# Designing a nanobody against a DUF2835 family protein

The surface covered by this nanobody lies on a DUF2835 family protein from Nitrospirota. It combines a strand with exposed backbone, a neighbouring loop and part of a helix, with charged side chains bordering hydrophobic ones.

Target sequence: MPEVRVFLDISAQEFLAYYQGRADAVLARANDGRTVQFPARVLRPFLTRQGIVGEFLIRFDEQQKFVAIQRLHEEAPPSRTSETS

Starting nanobody: QVQLQESGGGLVQAGGSLRLSCAASGRIDRPLLMGWYRQAPGKEREFVATIDKNGLINYADSVKGRFTISRDNAKNTVYLQMNSLKPEDTAVYYCAAREVIMARGFVILLTTGYYWGQGTQVTVSS

Co-folded model of the target and the binder:
């Protein structure tokens, strides 16, 4: 399983746990139904004010270790409704 | 805070089945990723399976196809159906819960908020 596609919609508030040192990893279901786990830190370059939003291609090696991640489309992150508590 | 109580362990012949249960109680302030770990004598505790409240499941390779995890959200209870048991499955099975941040299609695993049960012995004789 060298590559999987996932859609992410992580709010900036949800990803705040990463900067507080509380986030370890993300466990996600790929579009093909597989469950994948990858380090939370690899999402950092994709963070905007809208959070981490989009479709991503994630590659793993033969030992199922994370190798790389790329965003599959230039963004146009949707406007985020304001949030309270 | 969160307390976990396992049940369902016991002695079974190789090839047999057992079903473990784990009920969570107490103050549950965040969604929990719940699951099972096991520890054989003289070995480190190892992952078996997890499930979140939306049904996102992960299994260790050694149990795929033989074990099935499920969850009853109304009872805050998870179950592990263990089929085709082998002597190497002999271990104390611990229920575990881990606080997470839930989102659509994924969870963020937190570095804190781990809870463990007392463990239940599973013994598989040859």
């Amino acid at each position: 399983m060298p590559e999987v596609r996932v859609f992410l919609d992580i709010s900036a508030q949800e990803f705040l746990a990463y900067y507080q040192g509380r986030a370890d990893a993300v466990l996600a279901r790929a579009n093909d139904g597989r469950t994948v786990q990858f380090p939370a830190r690899v999402l950092r370059p994709f963070l905007t004010r809208q959070g981490i939003v989009g479709e991503f291609l994630i590659r793993f090696d033969e030992q199922q270790k994370f190798v790389a991640i790329q965003r599959l489309h230039e963004e146009a992150p949707p406007s985020r409704t304001s949030e309270t508590s | 805070q969160v307390q976990l109580q396992e049940s369902g362990g016991g002695l079974v012949q190789a090839g047999g089945s057992l079903r473990l249960s784990c009920a969570a109680s107490g103050r549950i302030d965040r969604p929990l990723l719940m699951g099972w770990y096991r520890q054989a004598p003289g070995k480190e505790r190892e992952f078996v399976a997890t499930i979140d409240k939306n049904g996102l499941i992960n299994y260790a390779d050694s149990v795929k196809g033989r074990f099935t995890i499920s969850r009853d959200n109304a009872k805050n209870t998870v179950y592990l159906q263990m089929n085709s048991l082998k002597p190497e499955d002999t271990a104390v099975y611990y229920c575990a819960a881990r606080e997470v941040i839930m989102a659509r299609g994924f969870v963020i695993l937190l570095t804190t908020g781990y809870y463990w049960g007392q463990g239940t012995q599973v013994t598989v004789s040859s």

Residues are numbered sequentially along each chain, without an antibody numbering scheme. All structures and binding effects here, however plausible, are computed rather than measured.

Initially, the binder's CDR3 loop pairs its backbone with the target between R22 and R29, CDR2 lies against target L27, R29 and T35, and binder R98 forms a salt bridge with target D24. Each round makes substitutions in the parent sequence, the best binder so far.

## Round 1: N58->L and F106->V

The sequence containing N58->L and F106->V is predicted to bind more tightly. In CDR2, N58 grazes target L27 and Q37, whereas leucine finds no steady partner. In CDR3, valine keeps phenylalanine's hydrophobic contacts with target I10, V26 and A28 but gives up L8 and D9. Binder G105 also loses its backbone hydrogen bond to target R29. These losses do not explain the gain. The variant becomes the parent sequence.

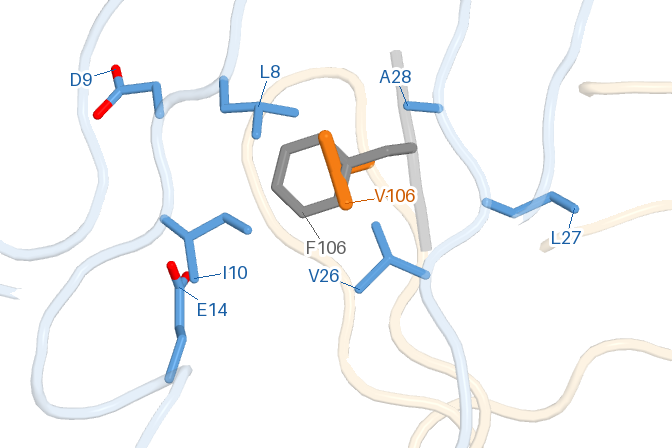
F106->V near target I10, V26 and A28, with the old side chain gray, the new one orange and target residues blue. Only one of the repeated predictions is pictured each time, with dashes for its possible hydrogen bonds; only those that persist from model to model count as bonds in the text.

## Round 2: V106->Y, I108->L and Y114->V

For V106->Y, I108->L and Y114->V, the computed result is a large gain in binding. The pose shifts. Position 106 leaves the hydrophobic patch for target R29, and position 108 moves from target E14 to L27, each resting against its new partner and pairing backbones with it. Position 114 has no steady contact before or after.

Binder V107 and L109 lose their backbone bonds to the target strand, suggesting that the pairing slips by one residue, while binder I101 gains target A17, R22 and A23. No substitution is isolated, and all three are carried forward.

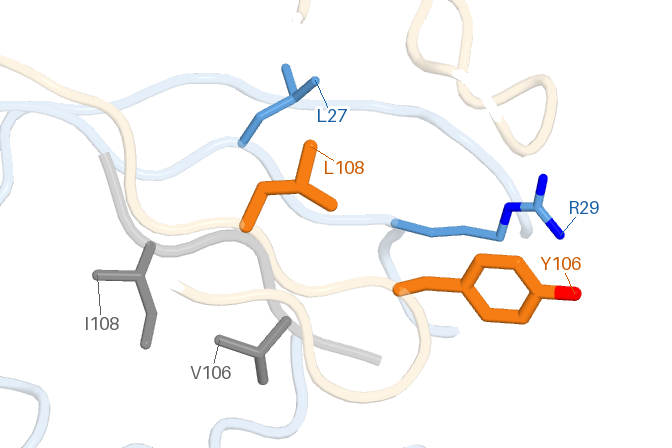
V106->Y and I108->L with target L27 and R29, the old binder overlaid on the new pose.

## Round 3: A103->G and T111->R

The model suggests that A103->G and T111->R leave affinity about where it was. Neither residue at CDR3 position 103 engages the target steadily. Arginine at 111, like threonine, only skims target R22, A23 and D24, so its charge apparently goes unused. Binder R104 stops resting against target D9. The parent sequence stays.

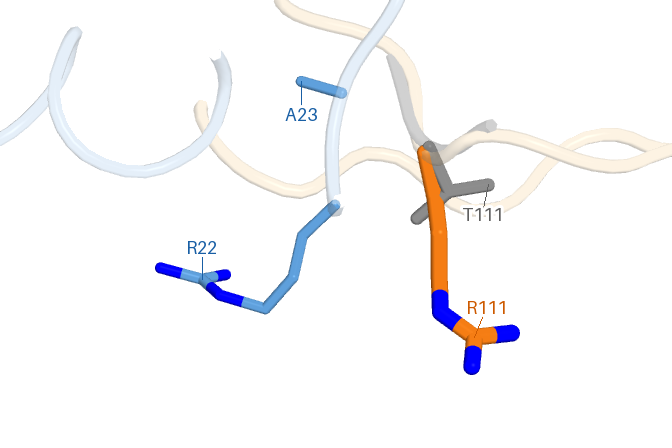
T111->R beside target R22 and A23.

## Round 4: M102->P, V107->L and L109->Y

With M102->P, V107->L and L109->Y, the nanobody is expected to bind far more loosely. In the parent CDR3, M102 lies against target I10 and E14, V107 against L8 and I10, and L109 against A23. The variant cannot be placed reliably and is dropped. Proline may constrain the loop, or the larger side chains may crowd their sites.

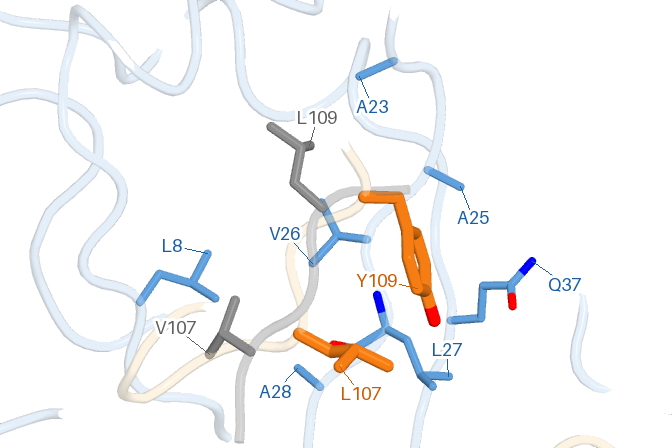
L109->Y and V107->L near target L8 and A23, the variant overlaid on the parent's pose.

## Round 5: V107->F and T112->W

For V107->F and T112->W, predicted binding shows a large loss. Binder V107 normally meets target L8 and I10, while T112, further along CDR3, hydrogen-bonds to the backbone of target G21 and R22 and leans on D24. Aromatic rings may be too bulky here, though no dependable pose emerges to show it. Neither is kept.

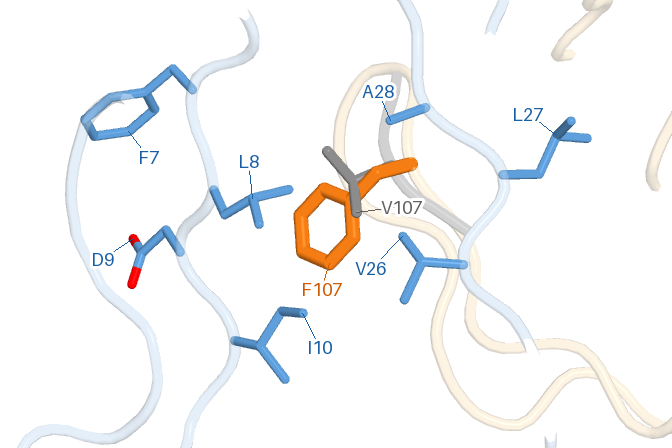
V107->F near target L8, I10 and V26.

## Round 6: R30->D, L109->W and T112->V

Modelling suggests that R30->D, L109->W and T112->V leave affinity far lower. R30 in CDR1 sits near target R22, so reversing its charge could relieve repulsion. However, tryptophan adds bulk where L109 meets target A23, and valine removes threonine's hydroxyl beside the target backbone at G21. Either might outweigh any relief, but the variant's placement is uncertain. The parent sequence stays.

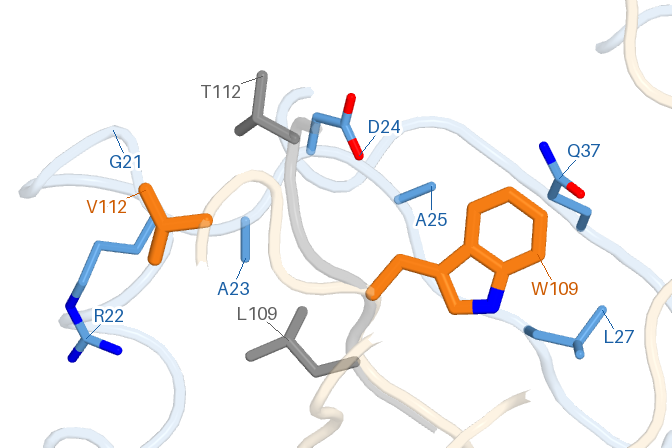
L109->W and T112->V beside target G21 through D24.

## Round 7: N54->S and R98->Y

The sequence containing N54->S and R98->Y is predicted to bind much more loosely. CDR2 position 54 has no lasting contact either way. At the base of CDR3, tyrosine trades the salt bridge with target D24 for a glancing touch on Q37. Binder L58 gains packing against target L27, but L108 and L110 lose theirs against target L27 and A25, respectively. The missing charge pair is a plausible cause, and the variant is dropped.

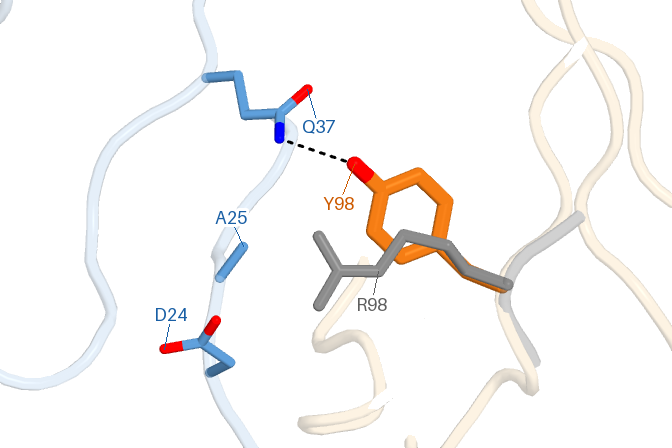
R98->Y with target D24, A25 and Q37.

## Round 8: N54->P and R98->L

For N54->P and R98->L, the computed result is a large loss of binding. No reliable pose is found, and neither substitution is kept. Leucine cannot replace the salt bridge to target D24, and proline may distort CDR2. This supports a role for binder R98, although position 54 changes alongside it both times.

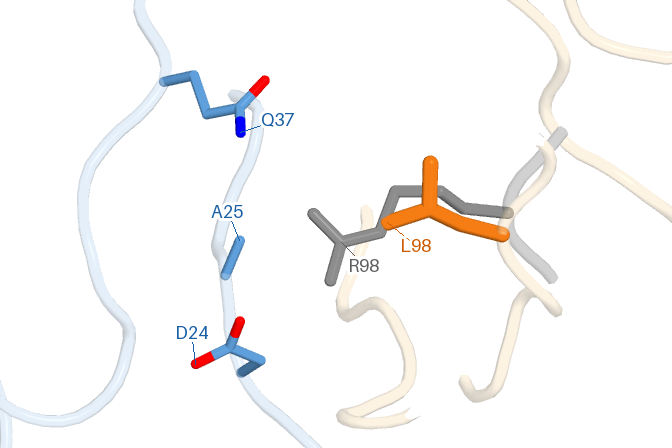
R98->L with target D24, A25 and Q37.

## Round 9: I57->N and L110->V

The model suggests that I57->N and L110->V leave affinity much lower. Yet CDR2 position 57 keeps its backbone hydrogen bond to target T35, and CDR3 position 110 still pairs with target D24 and A25 and rests on A25. Binder I101 loses target R22 and A23, but the contacts do not readily explain so large a drop. The parent sequence stays.

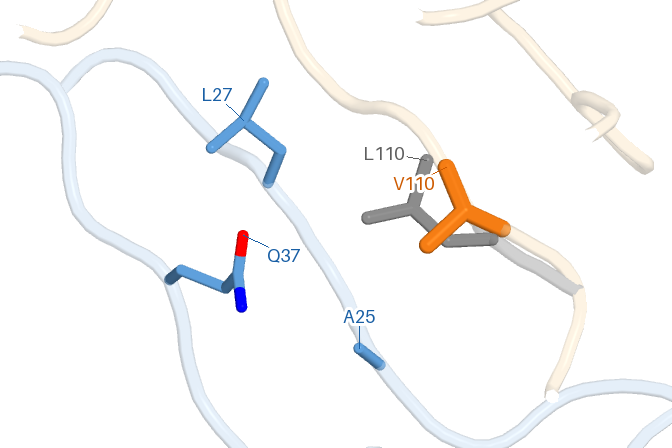
L110->V near target A25, L27 and Q37.

## Round 10: M102->L and Y106->F

With M102->L and Y106->F, binding is expected to be far looser. Leucine gives up methionine's contacts with target I10 and E14, and phenylalanine leaves target R29 for I10, V26 and A28. The pose shifts, binder V107 and L109 resume their original backbone pairing, and I101 loses target A17, R22 and A23. Without its hydroxyl, the ring may prefer the hydrophobic patch and pull the loop along. The variant is dropped.

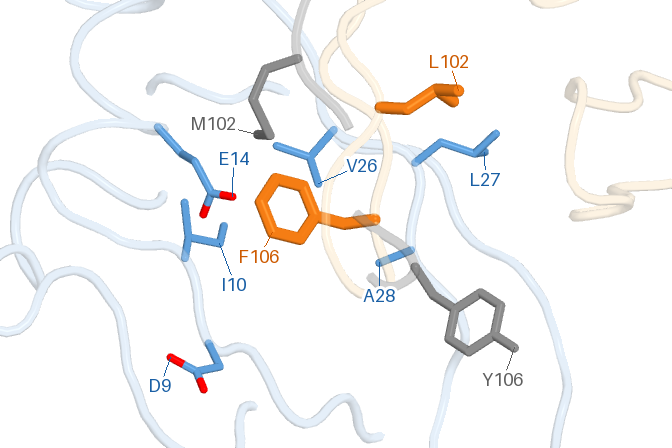
Y106->F and M102->L near target I10, E14 and V26, the old binder overlaid on the new pose.

## Round 11: A103->L, Y106->I and T111->S

For A103->L, Y106->I and T111->S, predicted binding falls far below the parent's. Previously unengaged, position 103 now meets target I10 and E14, and serine replaces a faint contact with hydrogen bonds to target G21 and R22. But isoleucine leaves target R29 for the hydrophobic patch, the original pairing returns, and binder I101 loses the same partners. Local gains apparently cannot offset the shifted pose. Nothing is carried forward.

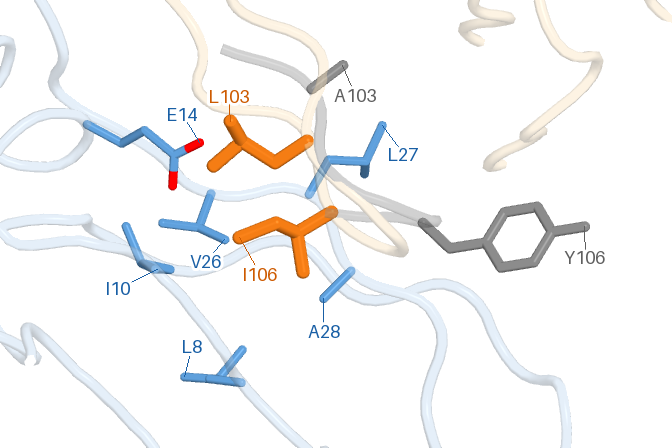
Y106->I and A103->L near target I10, E14 and A28, the old binder overlaid on the new pose.

## Round 12: L58->N and L108->I

Modelling suggests that L58->N and L108->I leave affinity far lower. Binder L58, which by now rests on target T35, gives way to a lightly touching asparagine. Isoleucine loses leucine's backbone bond and packing with target L27, only brushing I10, E14, A23 and A25. As the pose shifts, binder Y106 meets target D9 and I101 loses its partners. Branching next to the backbone may suit position 108 poorly. The parent sequence stays.

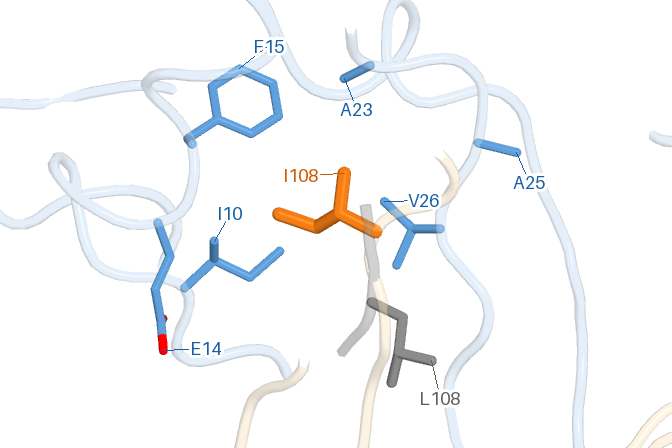
L108->I near target I10, E14, A23 and A25, the old binder overlaid on the new pose.

## Round 13: M102->L and Y106->M

The sequence containing M102->L and Y106->M is predicted to bind more loosely. Leucine loses target I10 and only grazes E14, while methionine at 106 exchanges target R29 for L8, D9, I10 and A28. In the shifted pose, binder V107 pairs with target L27, and binder I101 moves to target E14. Again, a nonpolar residue at 106 accompanies the older alignment. The variant is dropped.

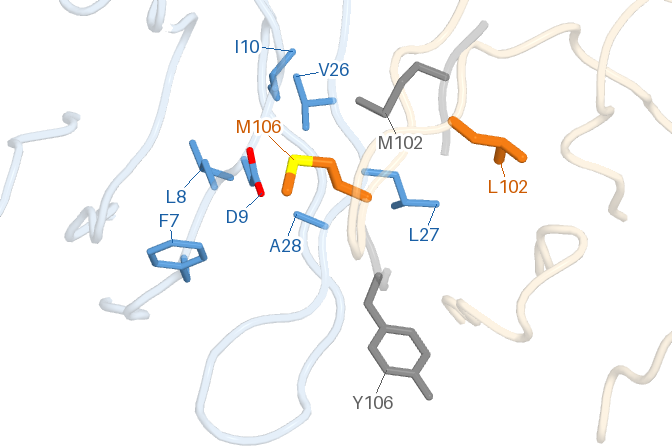
Y106->M and M102->L near target L8, D9, I10 and A28.

## Round 14: L108->I and T111->R

For L108->I and T111->R, the computed result is a large loss of binding. Arginine turns a faint contact into hydrogen bonds with target G21, R22 and A23 and a salt bridge with D24. However, the pose shifts, position 108 leaves target L27 for E14 and A23, and binder I101 loses its partners. Rounds 3 and 12 point toward isoleucine as the cause, without isolating it. Neither substitution is kept.

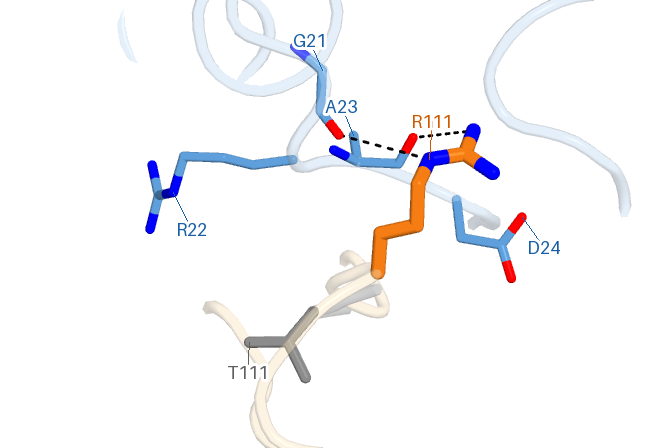
T111->R beside target G21 through D24, the old binder overlaid on the new pose.

## Round 15: M102->R and G105->N

The model suggests that M102->R and G105->N leave affinity higher than before. Arginine preserves methionine's packing against target I10 and E14, adding salt bridges to D9 and E14 and a hydrogen bond to the D9 backbone. Asparagine also bonds to target D9, where glycine had no steady partner. Binder I101 and R104 lose packing against target R22 and D9, respectively, but matching the acidic patch probably more than compensates. Both substitutions enter the parent sequence.

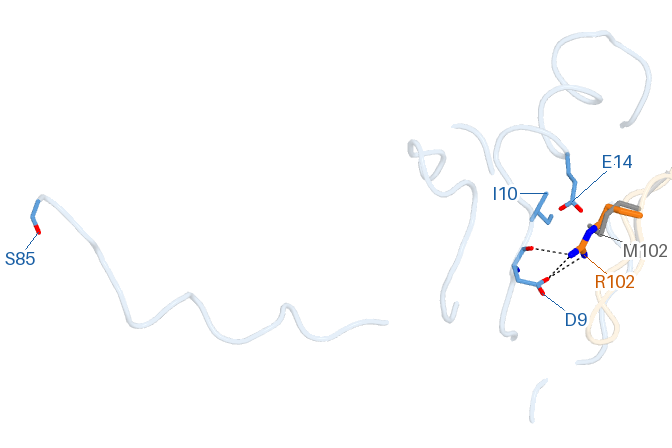
M102->R with target D9, I10 and E14.

## Round 16: L58->F and L109->G

With L58->F and L109->G, the nanobody is expected to bind far more loosely. Phenylalanine may crowd leucine's site on target T35, while glycine removes the side chain covering target A23 and may slacken CDR3. Without a trustworthy pose, both ideas remain conjecture. The parent sequence stays.

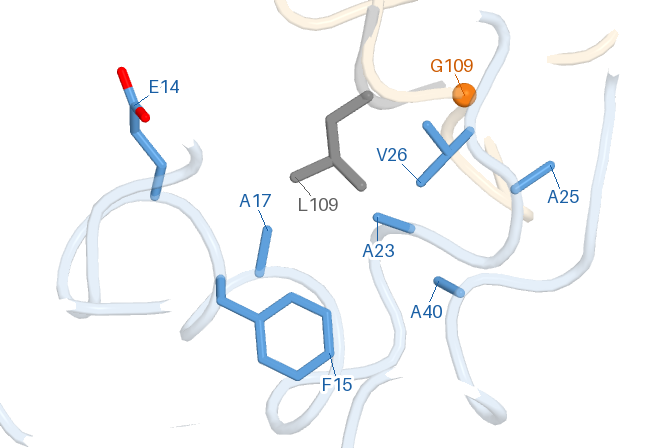
L109->G near target A17, A23 and V26, the variant overlaid on the parent's pose.

## The final design

The best design comes from round 15 and carries N58->L, M102->R, G105->N, F106->Y, I108->L and Y114->V. Its interface is modelled confidently, and its predicted binding is far better than at the start.

Final sequence: QVQLQESGGGLVQAGGSLRLSCAASGRIDRPLLMGWYRQAPGKEREFVATIDKNGLILYADSVKGRFTISRDNAKNTVYLQMNSLKPEDTAVYYCAAREVIRARNYVLLLTTGVYWGQGTQVTVSS

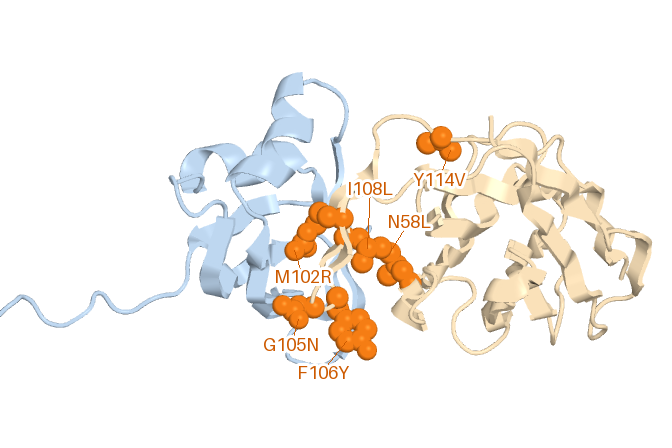
The final complex, with the target pale blue, the binder pale orange and side chains that differ from the start as orange spheres.

## What this target wants from a binder

The predictions favor a CDR3 aligned so that its backbone at Y106, L108, L110 and T112 pairs with target R29, L27, D24/A25 and R22, respectively. This alignment appears only with tyrosine at 106 and leucine at 108 together. Medium-sized aliphatic side chains support it: binder I101 on target A17 and A23, V107 on L8 and I10, L109 on A23, and L58 on T35.

Around that core, the predictions favor positive or polar partners for the target's acids: binder R98 for target D24, R102 and R104 for D9 and E14, and N105 for D9.

They disfavor variants with a purely nonpolar replacement for binder Y106, isoleucine at 108, an uncharged residue at 98, or aromatic bulk at 107, 109 or 112, as well as those that shrink L109 or L110. Because substitutions come in groups, each preference is an inference. Overall, new contacts accompany predicted gains over the round 2 design only when its backbone alignment survives.